# Nanobody variants against RNA polymerase subunit sigma-70

The target is RNA polymerase subunit sigma-70 from Actinomycetes.

Target sequence: MAELSDNELVDGLRNGEGSALGILFDRYADRIYNHCFRRTASWDAAQDATSTVFLEAWRGRERVMLHDSSALPWLYGIATNVCRNLNRKQRRHLAAVRRLPVDADSPDHAEAVIGRLDDERRMAALLTAHEGLPRRDQEIFSLVVWSELTYEQAAAALGIPVGTVRSRLSRARRRLHAAVSEGENDHD

Starting nanobody, numbered sequentially along the chain: QLQLVESGGGLVQPGGSLRLSCEASGFTLSDAIMGWYRQAPGKQRELVAFITIGGDTDYADSVKGRFTISRDNAKNTVYLQMNSLRPEDTAIYYCAAIVLRRPLFGFYWGKGTPVTVSS

Co-folded model of the target and the binder:
């Protein structure tokens, strides 16, 4: 079975071919959903953001030009903008919402939380340090390190030079490494 | 078990109206992007209308101004109101769900309901 290329999927969207949107979703939605969760820290917000990403992809189908024949920079670019807008809207209510449970009704979530206990200290230190980065550095780190985009793909997604991605990522990595190392040594 | 059941199709004269219904079970509409697709004989299945979890909608150019997608979360049902029908609207109409809540995360199709626009 030959898989359709991302260029063929975008051409399908332009022609109104309904299967193209489904294939694009099947290929990338899990990655977009996880990225949106990392940016919003809420499963409900990530769900809404992912829904919006695929709507905006549909709306932008006529204008898109894929970087290196990949839809990833395009979709992550949309996701970055959607998450910025969502976080901006939520700032007025953030203190009240942060006290709510993140996910209370998923059996798979309960199993994942228990199985990740050993990593919790490292993850908490990493998330705290990540929150301390400038927003643009957070976005670059999330795209390259968490979502595994290349420097070029992240540059395309954010509309910035590759050199800027490289230099900001280097800085962000040093800050996060220092923060994680300090967290590990606090109880010595 | 996840199911999407379409109804409301049939034969209608040009210029007429139909309202399609899609009743969902096994998930709530608040967890899904809902859409209506159609497939005419010999053609690819095409997207007709789209409604996000947040309630934003979009339409294929060929149906804008004539078709309206809506939903009723209390009934777990999505609708497609089709007005000013044309022979070119003749197709099998499918409900689809993009479910964004694990473990059901995925793309799901209904079985379809036929619509014929003919004198």
């Amino acid at each position: 079975m030959a898989e359709l290329s991302d260029n063929e999927l975008v051409d399908g969207l332009r022609n109104g071919e309904g299967s193209a949107l489904g294939i694009l979703f099947d290929r990338y939605a899990d990655r977009i959903y996880n990225h949106c969760f990392r940016r919003t820290a809420s499963w409900d917000a990530a769900q809404d953001a992912t829904s919006t990403v695929f709507l905006e992809a549909w709306r932008g189908r006529e204008r898109v030009m894929l970087h290196d024949s990949s839809a990833l920079p395009w979709l992550y670019g949309i996701a970055t903008n959607v998450c910025r807008n969502l976080n901006r809207k939520q700032r007025r209510h953030l203190a009240a919402v942060r006290r709510l449970p993140v996910d209370a009704d998923s059996p798979d979530h309960a199993e994942a939380v228990i199985g990740r206990l050993d990593d919790e200290r490292r993850m908490a230190a990493l998330l705290t340090a990540h929150e301390g980065l400038p927003r643009r550095d957070q976005e670059i780190f999330s795209l390259v390190v968490w979502s595994e985009l290349t420097y070029e793909q992240a540059a395309a997604a954010l509309g910035i030079p590759v050199g800027t991605v490289r230099s900001r990522l280097s800085r962000a990595r040093r800050r996060l490494h220092a923060a994680v190392s300090e967290g590990e040594n606090d109880h010595d | 078990q996840l199911q999407l059941v379409e109804s409301g199709g049939g034969l209608v004269q040009p210029g007429g109206s139909l309202r399609l219904s899609c009743e969902a079970s096994g998930f709530t509409l608040s967890d899904a992007i809902m859409g209506w697709y159609r497939q005419a004989p010999g053609k690819q299945r095409e997207l007709v209308a789209f409604i996000t979890i947040g309630g934003d909608t979009d339409y294929a150019d060929s149906v804008k101004g004539r078709f309206t997608i809506s939903r009723d979360n209390a009934k777990n049902t999505v609708y497609l109101q089709m007005n000013s029908l044309r022979p070119e609207d003749t197709a099998i109409y499918y409900c689809a769900a993009i479910v964004l809540r694990r473990p059901l995360f995925g793309f799901y199709w209904g079985k379809g309901t036929p619509v014929t626009v003919s004198s």

Nothing here was measured; all structures and outcomes are computed predictions.

## Trial 1: D58M + L100V + G106F

D58M + L100V + G106F scores far below the starting nanobody, which remains the baseline. In the binder's CDR2, D58 rests against target W58 and forms a salt bridge with target R59. In CDR3, L100 fits against target F25, T50 and S51, while G106 grazes F25. Methionine removes the charge, valine shortens the hydrophobic reach and phenylalanine adds bulk. Any of these could be responsible, but the variant cannot be placed reliably on the target.

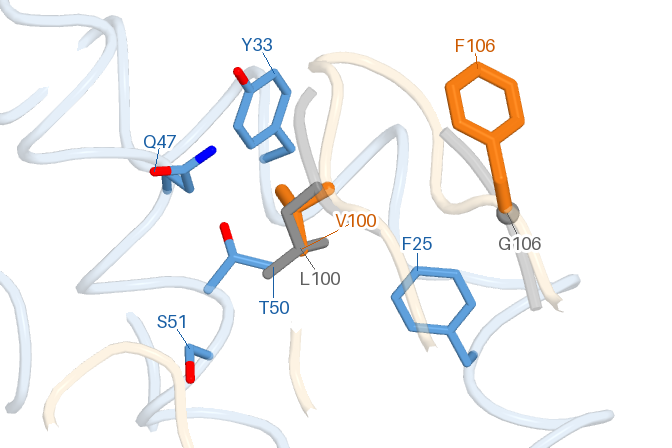
L100V and G106F overlaid on the baseline pose near target F25, T50 and S51, with old side chains gray, new ones orange and target residues blue. Throughout, dashed lines are the polar contacts of just the one model drawn; a bond that most other predictions lack is treated as absent in the text.

## Trial 2: D31T + T52N + R102L

D31T + T52N + R102L is a much poorer predicted binder. In the baseline, D31 in CDR1 hydrogen-bonds to target Q47, and binder T52 touches target L55. R102 in CDR3 pairs with target D30, lies against Y33 and hydrogen-bonds to N34. Leucine can make neither polar interaction, a plausible cost, although the variant's own contacts are uncertain.

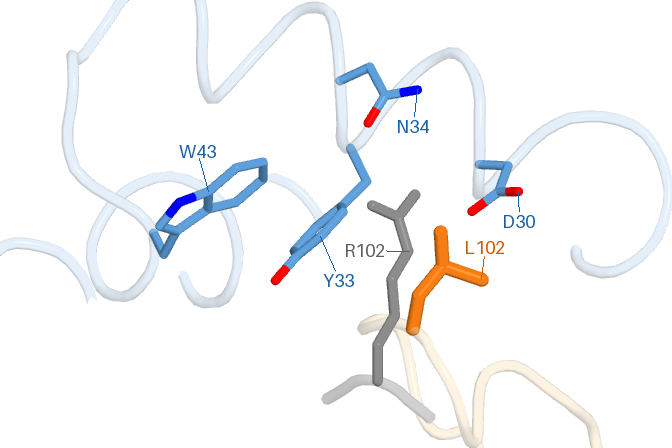
R102L overlaid on the baseline pose beside target D30, Y33 and N34.

## Trial 3: D58Y + V99Y + R101T

This trial, D58Y + V99Y + R101T, is predicted to be strongly deleterious. It removes the charges behind two salt bridges, binder D58 to target R59 and binder R101 to target D44. It also enlarges binder V99, which only brushes target F25. No dependable binding geometry emerges, so lost charge pairing is only a possible cause.

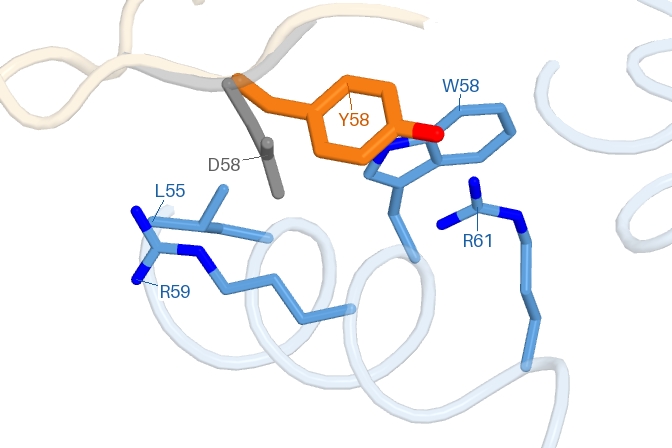
D58Y superimposed on the baseline pose near target L55, W58 and R59.

## Trial 4: I53L + D58S + L100W

With I53L + D58S + L100W, the design scores far below the baseline. I53 in CDR2 normally sits against target Q47 and S51, on the helix that binder L100 also contacts. The new interface is unresolved, but tryptophan may crowd this patch, and serine cannot keep the salt bridge to target R59.

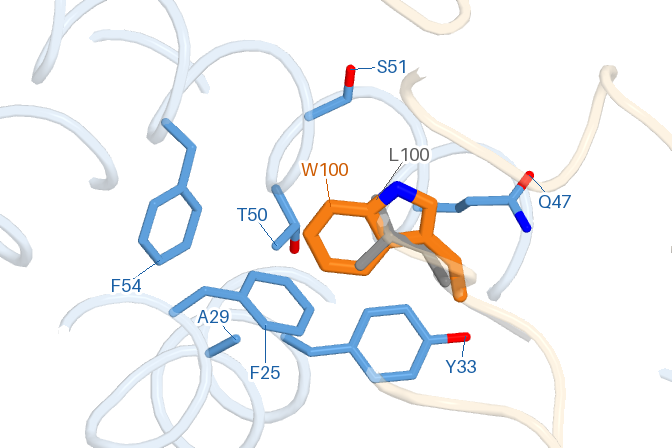
L100W overlaid on the baseline pose among target F25, Q47, T50 and S51.

## Trial 5: D58S + L100F + F105L

D58S + L100F + F105L is predicted to be highly deleterious. F105 in CDR3 spans target F25, A29, D30 and Y33, a surface that leucine would probably cover less fully. The variant also loses the charge at binder position 58 and gains a ring at 100. Without a trustworthy pose, the contacts cannot explain the decline.

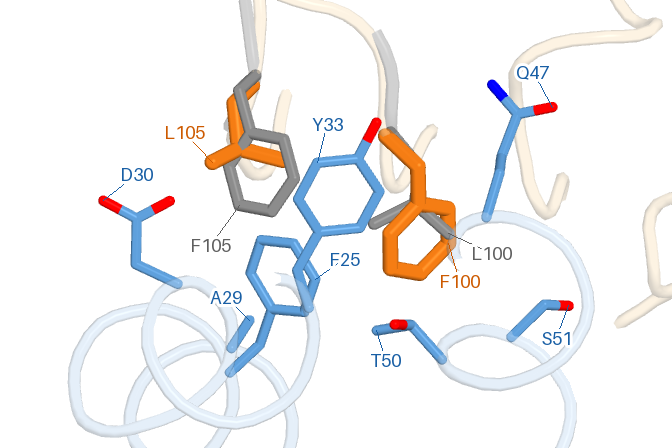
L100F and F105L superimposed on the baseline pose near target F25, Y33 and S51.

## Trial 6: L100F + R102Y + F105R

A far poorer predicted binder results from L100F + R102Y + F105R. Tyrosine cannot reproduce the salt bridge from binder R102 to target D30, and arginine puts a charge where binder F105 meets a largely hydrophobic surface. Either could compound the added bulk at 100, though the variant's placement is uncertain.

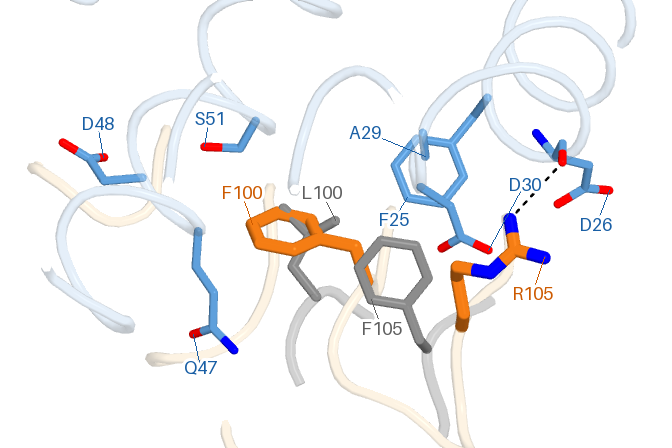
L100F and F105R with target F25, D26, D30 and Q47.

## Trial 7: G54F + R101G + P103A

G54F + R101G + P103A scores far below the baseline. Binder G54 only skims target D48, P103 has no persistent target contact, and R101 pairs with target D44. Adding or removing glycine and proline alters backbone freedom, so changed CDR2 or CDR3 shapes may explain why no convincing complex forms.

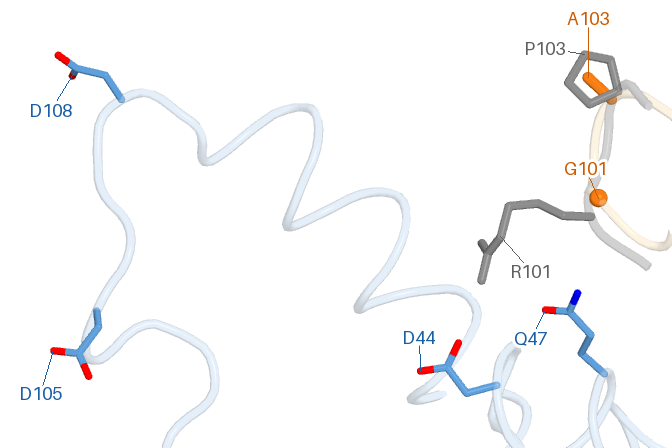
R101G and P103A with target D44, Q47, D105 and D108.

## Trial 8: S30G + D31G + F105M

The combination S30G + D31G + F105M is predicted to be strongly deleterious. In the baseline, binder S30 lightly touches target Q47 and binder D31 hydrogen-bonds to it. Two glycines remove those side chains and may loosen CDR1, while methionine gives up the ring beside target F25 and Y33. The modelled pose is too uncertain to distinguish these effects.

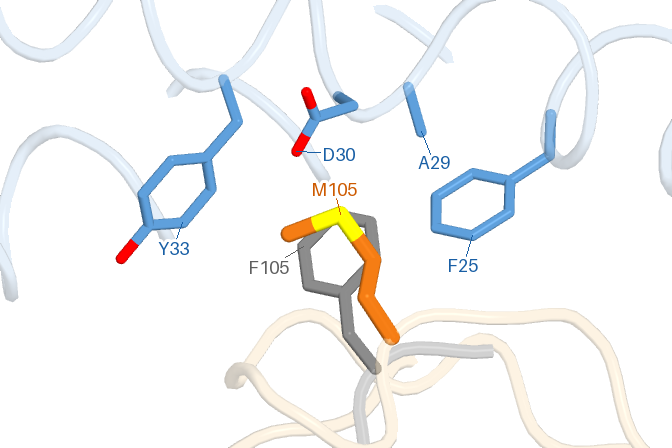
F105M beside target F25, A29, D30 and Y33.

## Trial 9: D31Q + I98E + R101T

D31Q + I98E + R101T makes a much poorer predicted binder. I98 in CDR3 leans on target F25, where a carboxylate could be costly to bury. The other edits alter the binder's partners for target Q47 and D44. No reliable pose results, and no single edit can be blamed.

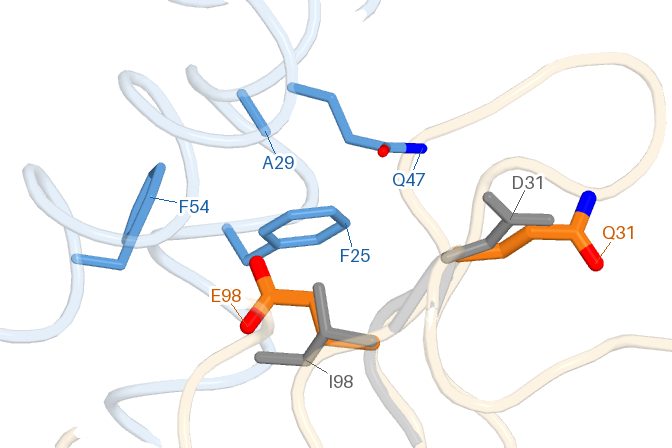
I98E and D31Q overlaid on the baseline pose near target F25 and Q47.

## Trial 10: L100S

L100S alone scores far below the baseline. Binder L100 nestles against target F25, T50 and S51, and its backbone hydrogen-bonds to target Q47. With small, polar serine, the nanobody no longer docks convincingly. This suggests that leucine is a hydrophobic anchor, consistent with the earlier valine, tryptophan and phenylalanine variants if its shape also matters.

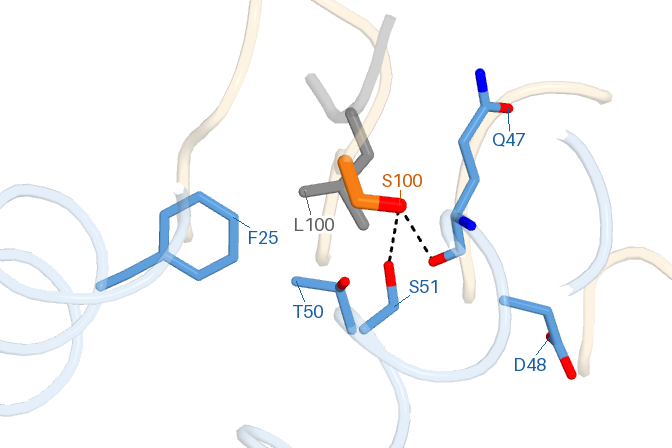
L100S with target F25, Q47, T50 and S51.

## Trial 11: I53V + T57Y + L100F

I53V + T57Y + L100F is predicted to be highly deleterious, so the starting nanobody is still the baseline. Binder I53 and T57 hydrogen-bond to target S51 and R59, respectively, through backbone atoms that the new residues retain. Side-chain fit at 53, 57 or 100 therefore seems the likelier problem, although the new contacts cannot be assigned.

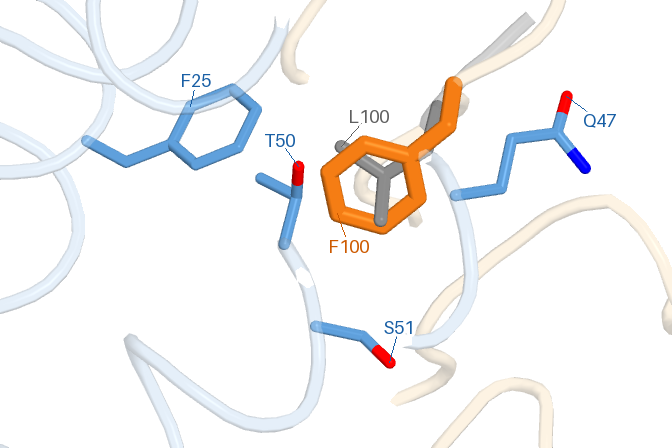
L100F beside target F25, Q47, T50 and S51.

## Trial 12: D56L + I98G + F107T

D56L + I98G + F107T scores far above the baseline and replaces it. In CDR3, F107 simply rests on target G22, whereas T107 hydrogen-bonds to the G22 backbone and engages target D26 through both side chain and backbone. In CDR2, L56 keeps the contact with target L55 but offers a hydrophobic partner in place of a charge.

Binder G98 retains little contact with target F25, though it may let CDR3 settle differently. The salt bridge from binder R101 to target D44 disappears, so it seems dispensable here. The gain cannot be assigned to any one edit.

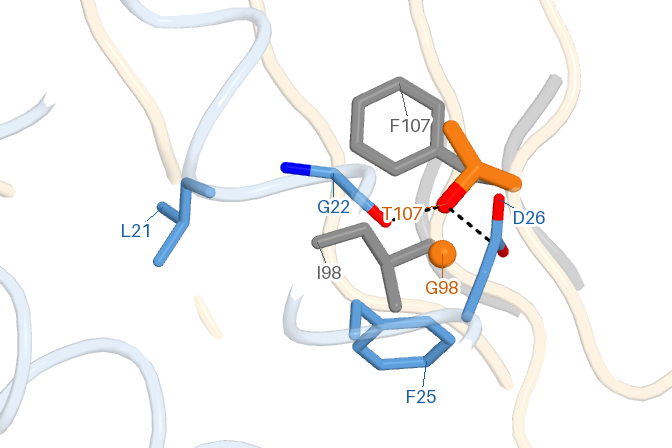
F107T and I98G with target L21, G22, F25 and D26.

## Trial 13: I33A

Added to the new baseline, I33A is predicted to be beneficial and is carried forward. In that baseline, I33 in CDR1 only grazes target F25 and S51, whereas A33 sits snugly against S51. Elsewhere, binder Q44, I53 and D58 gain contact with target G16, D48 and R59, respectively, while binder F50 loses contact with target W58. The smaller side chain may let the nanobody seat more closely.

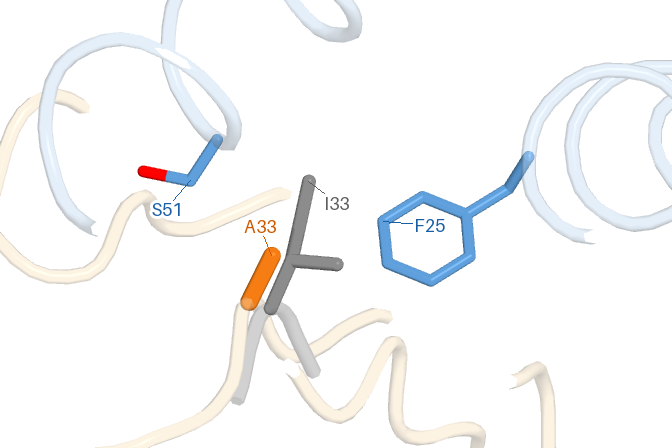
I33A beside target F25 and S51.

## Trial 14: T52H

T52H is a far poorer predicted binder and is not kept. Binder T52 fits against target S51, T52 and L55, but histidine holds no consistent target contact. The pose shifts, and binder A33, Q44 and F50 lose their contacts with target S51, G16 and L21, respectively. With the earlier variant containing T52N, this suggests that the site suits threonine's compact, branched shape.

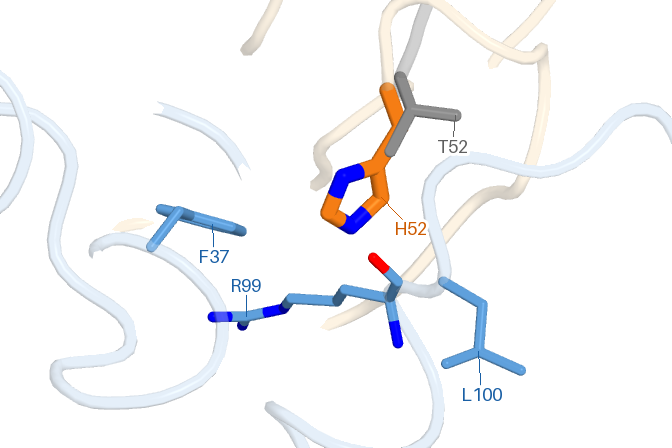
T52H, with the baseline binder overlaid on the new pose, near target F37, R99 and L100.

## Trial 15: F50S

F50S scores far below the baseline and is dropped. F50 in CDR2 meets a hydrophobic cluster of target L21, F54 and L55. Serine probably leaves this patch uncovered, and the variant has no well-defined position on the target.

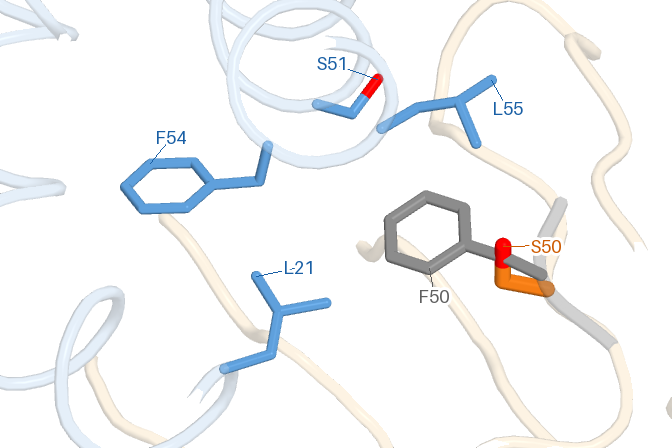
F50S superimposed on the baseline pose near target L21, F54 and L55.

## Final design: I33A + D56L + I98G + F107T

The best design comes from trial 13. It is a far better predicted binder than the starting nanobody, with a confidently modelled interface.

Final sequence: QLQLVESGGGLVQPGGSLRLSCEASGFTLSDAAMGWYRQAPGKQRELVAFITIGGLTDYADSVKGRFTISRDNAKNTVYLQMNSLRPEDTAIYYCAAGVLRRPLFGTYWGKGTPVTVSS

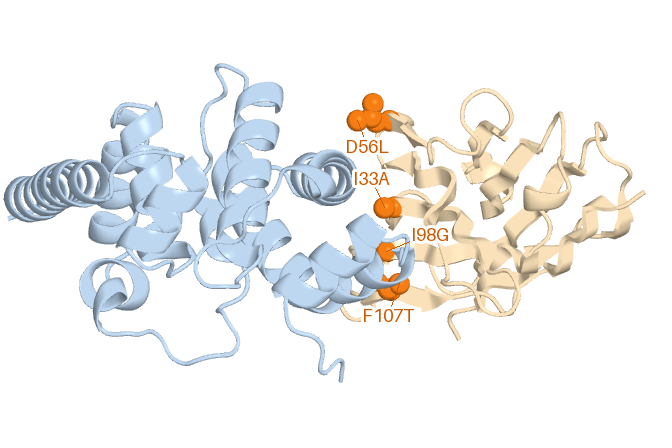
The whole final complex, with the target pale blue, the binder pale orange and side chains that differ from the start as orange spheres.

The predictions favor hydrophobic side chains fitted to the target's helices: binder L100 against F25, T50 and S51, and binder F50 against L21, F54 and L55. Compact binder residues, alanine at 33 and threonine at 52, suit the surface around target S51. Single edits support all four positions.

Combined edits and modelled contacts more tentatively favor binder I53, L56 and F105 for further packing, and glycine at 98. They also favor polar partners on the binder: D31 for target Q47, D58 for R59, R102 for D30 and N34, and T107 for G22 and D26. The predictions argue against serine at binder position 50 or 100 and histidine at 52 and, less directly, against resizing L100 or removing the charges at 58 and 102.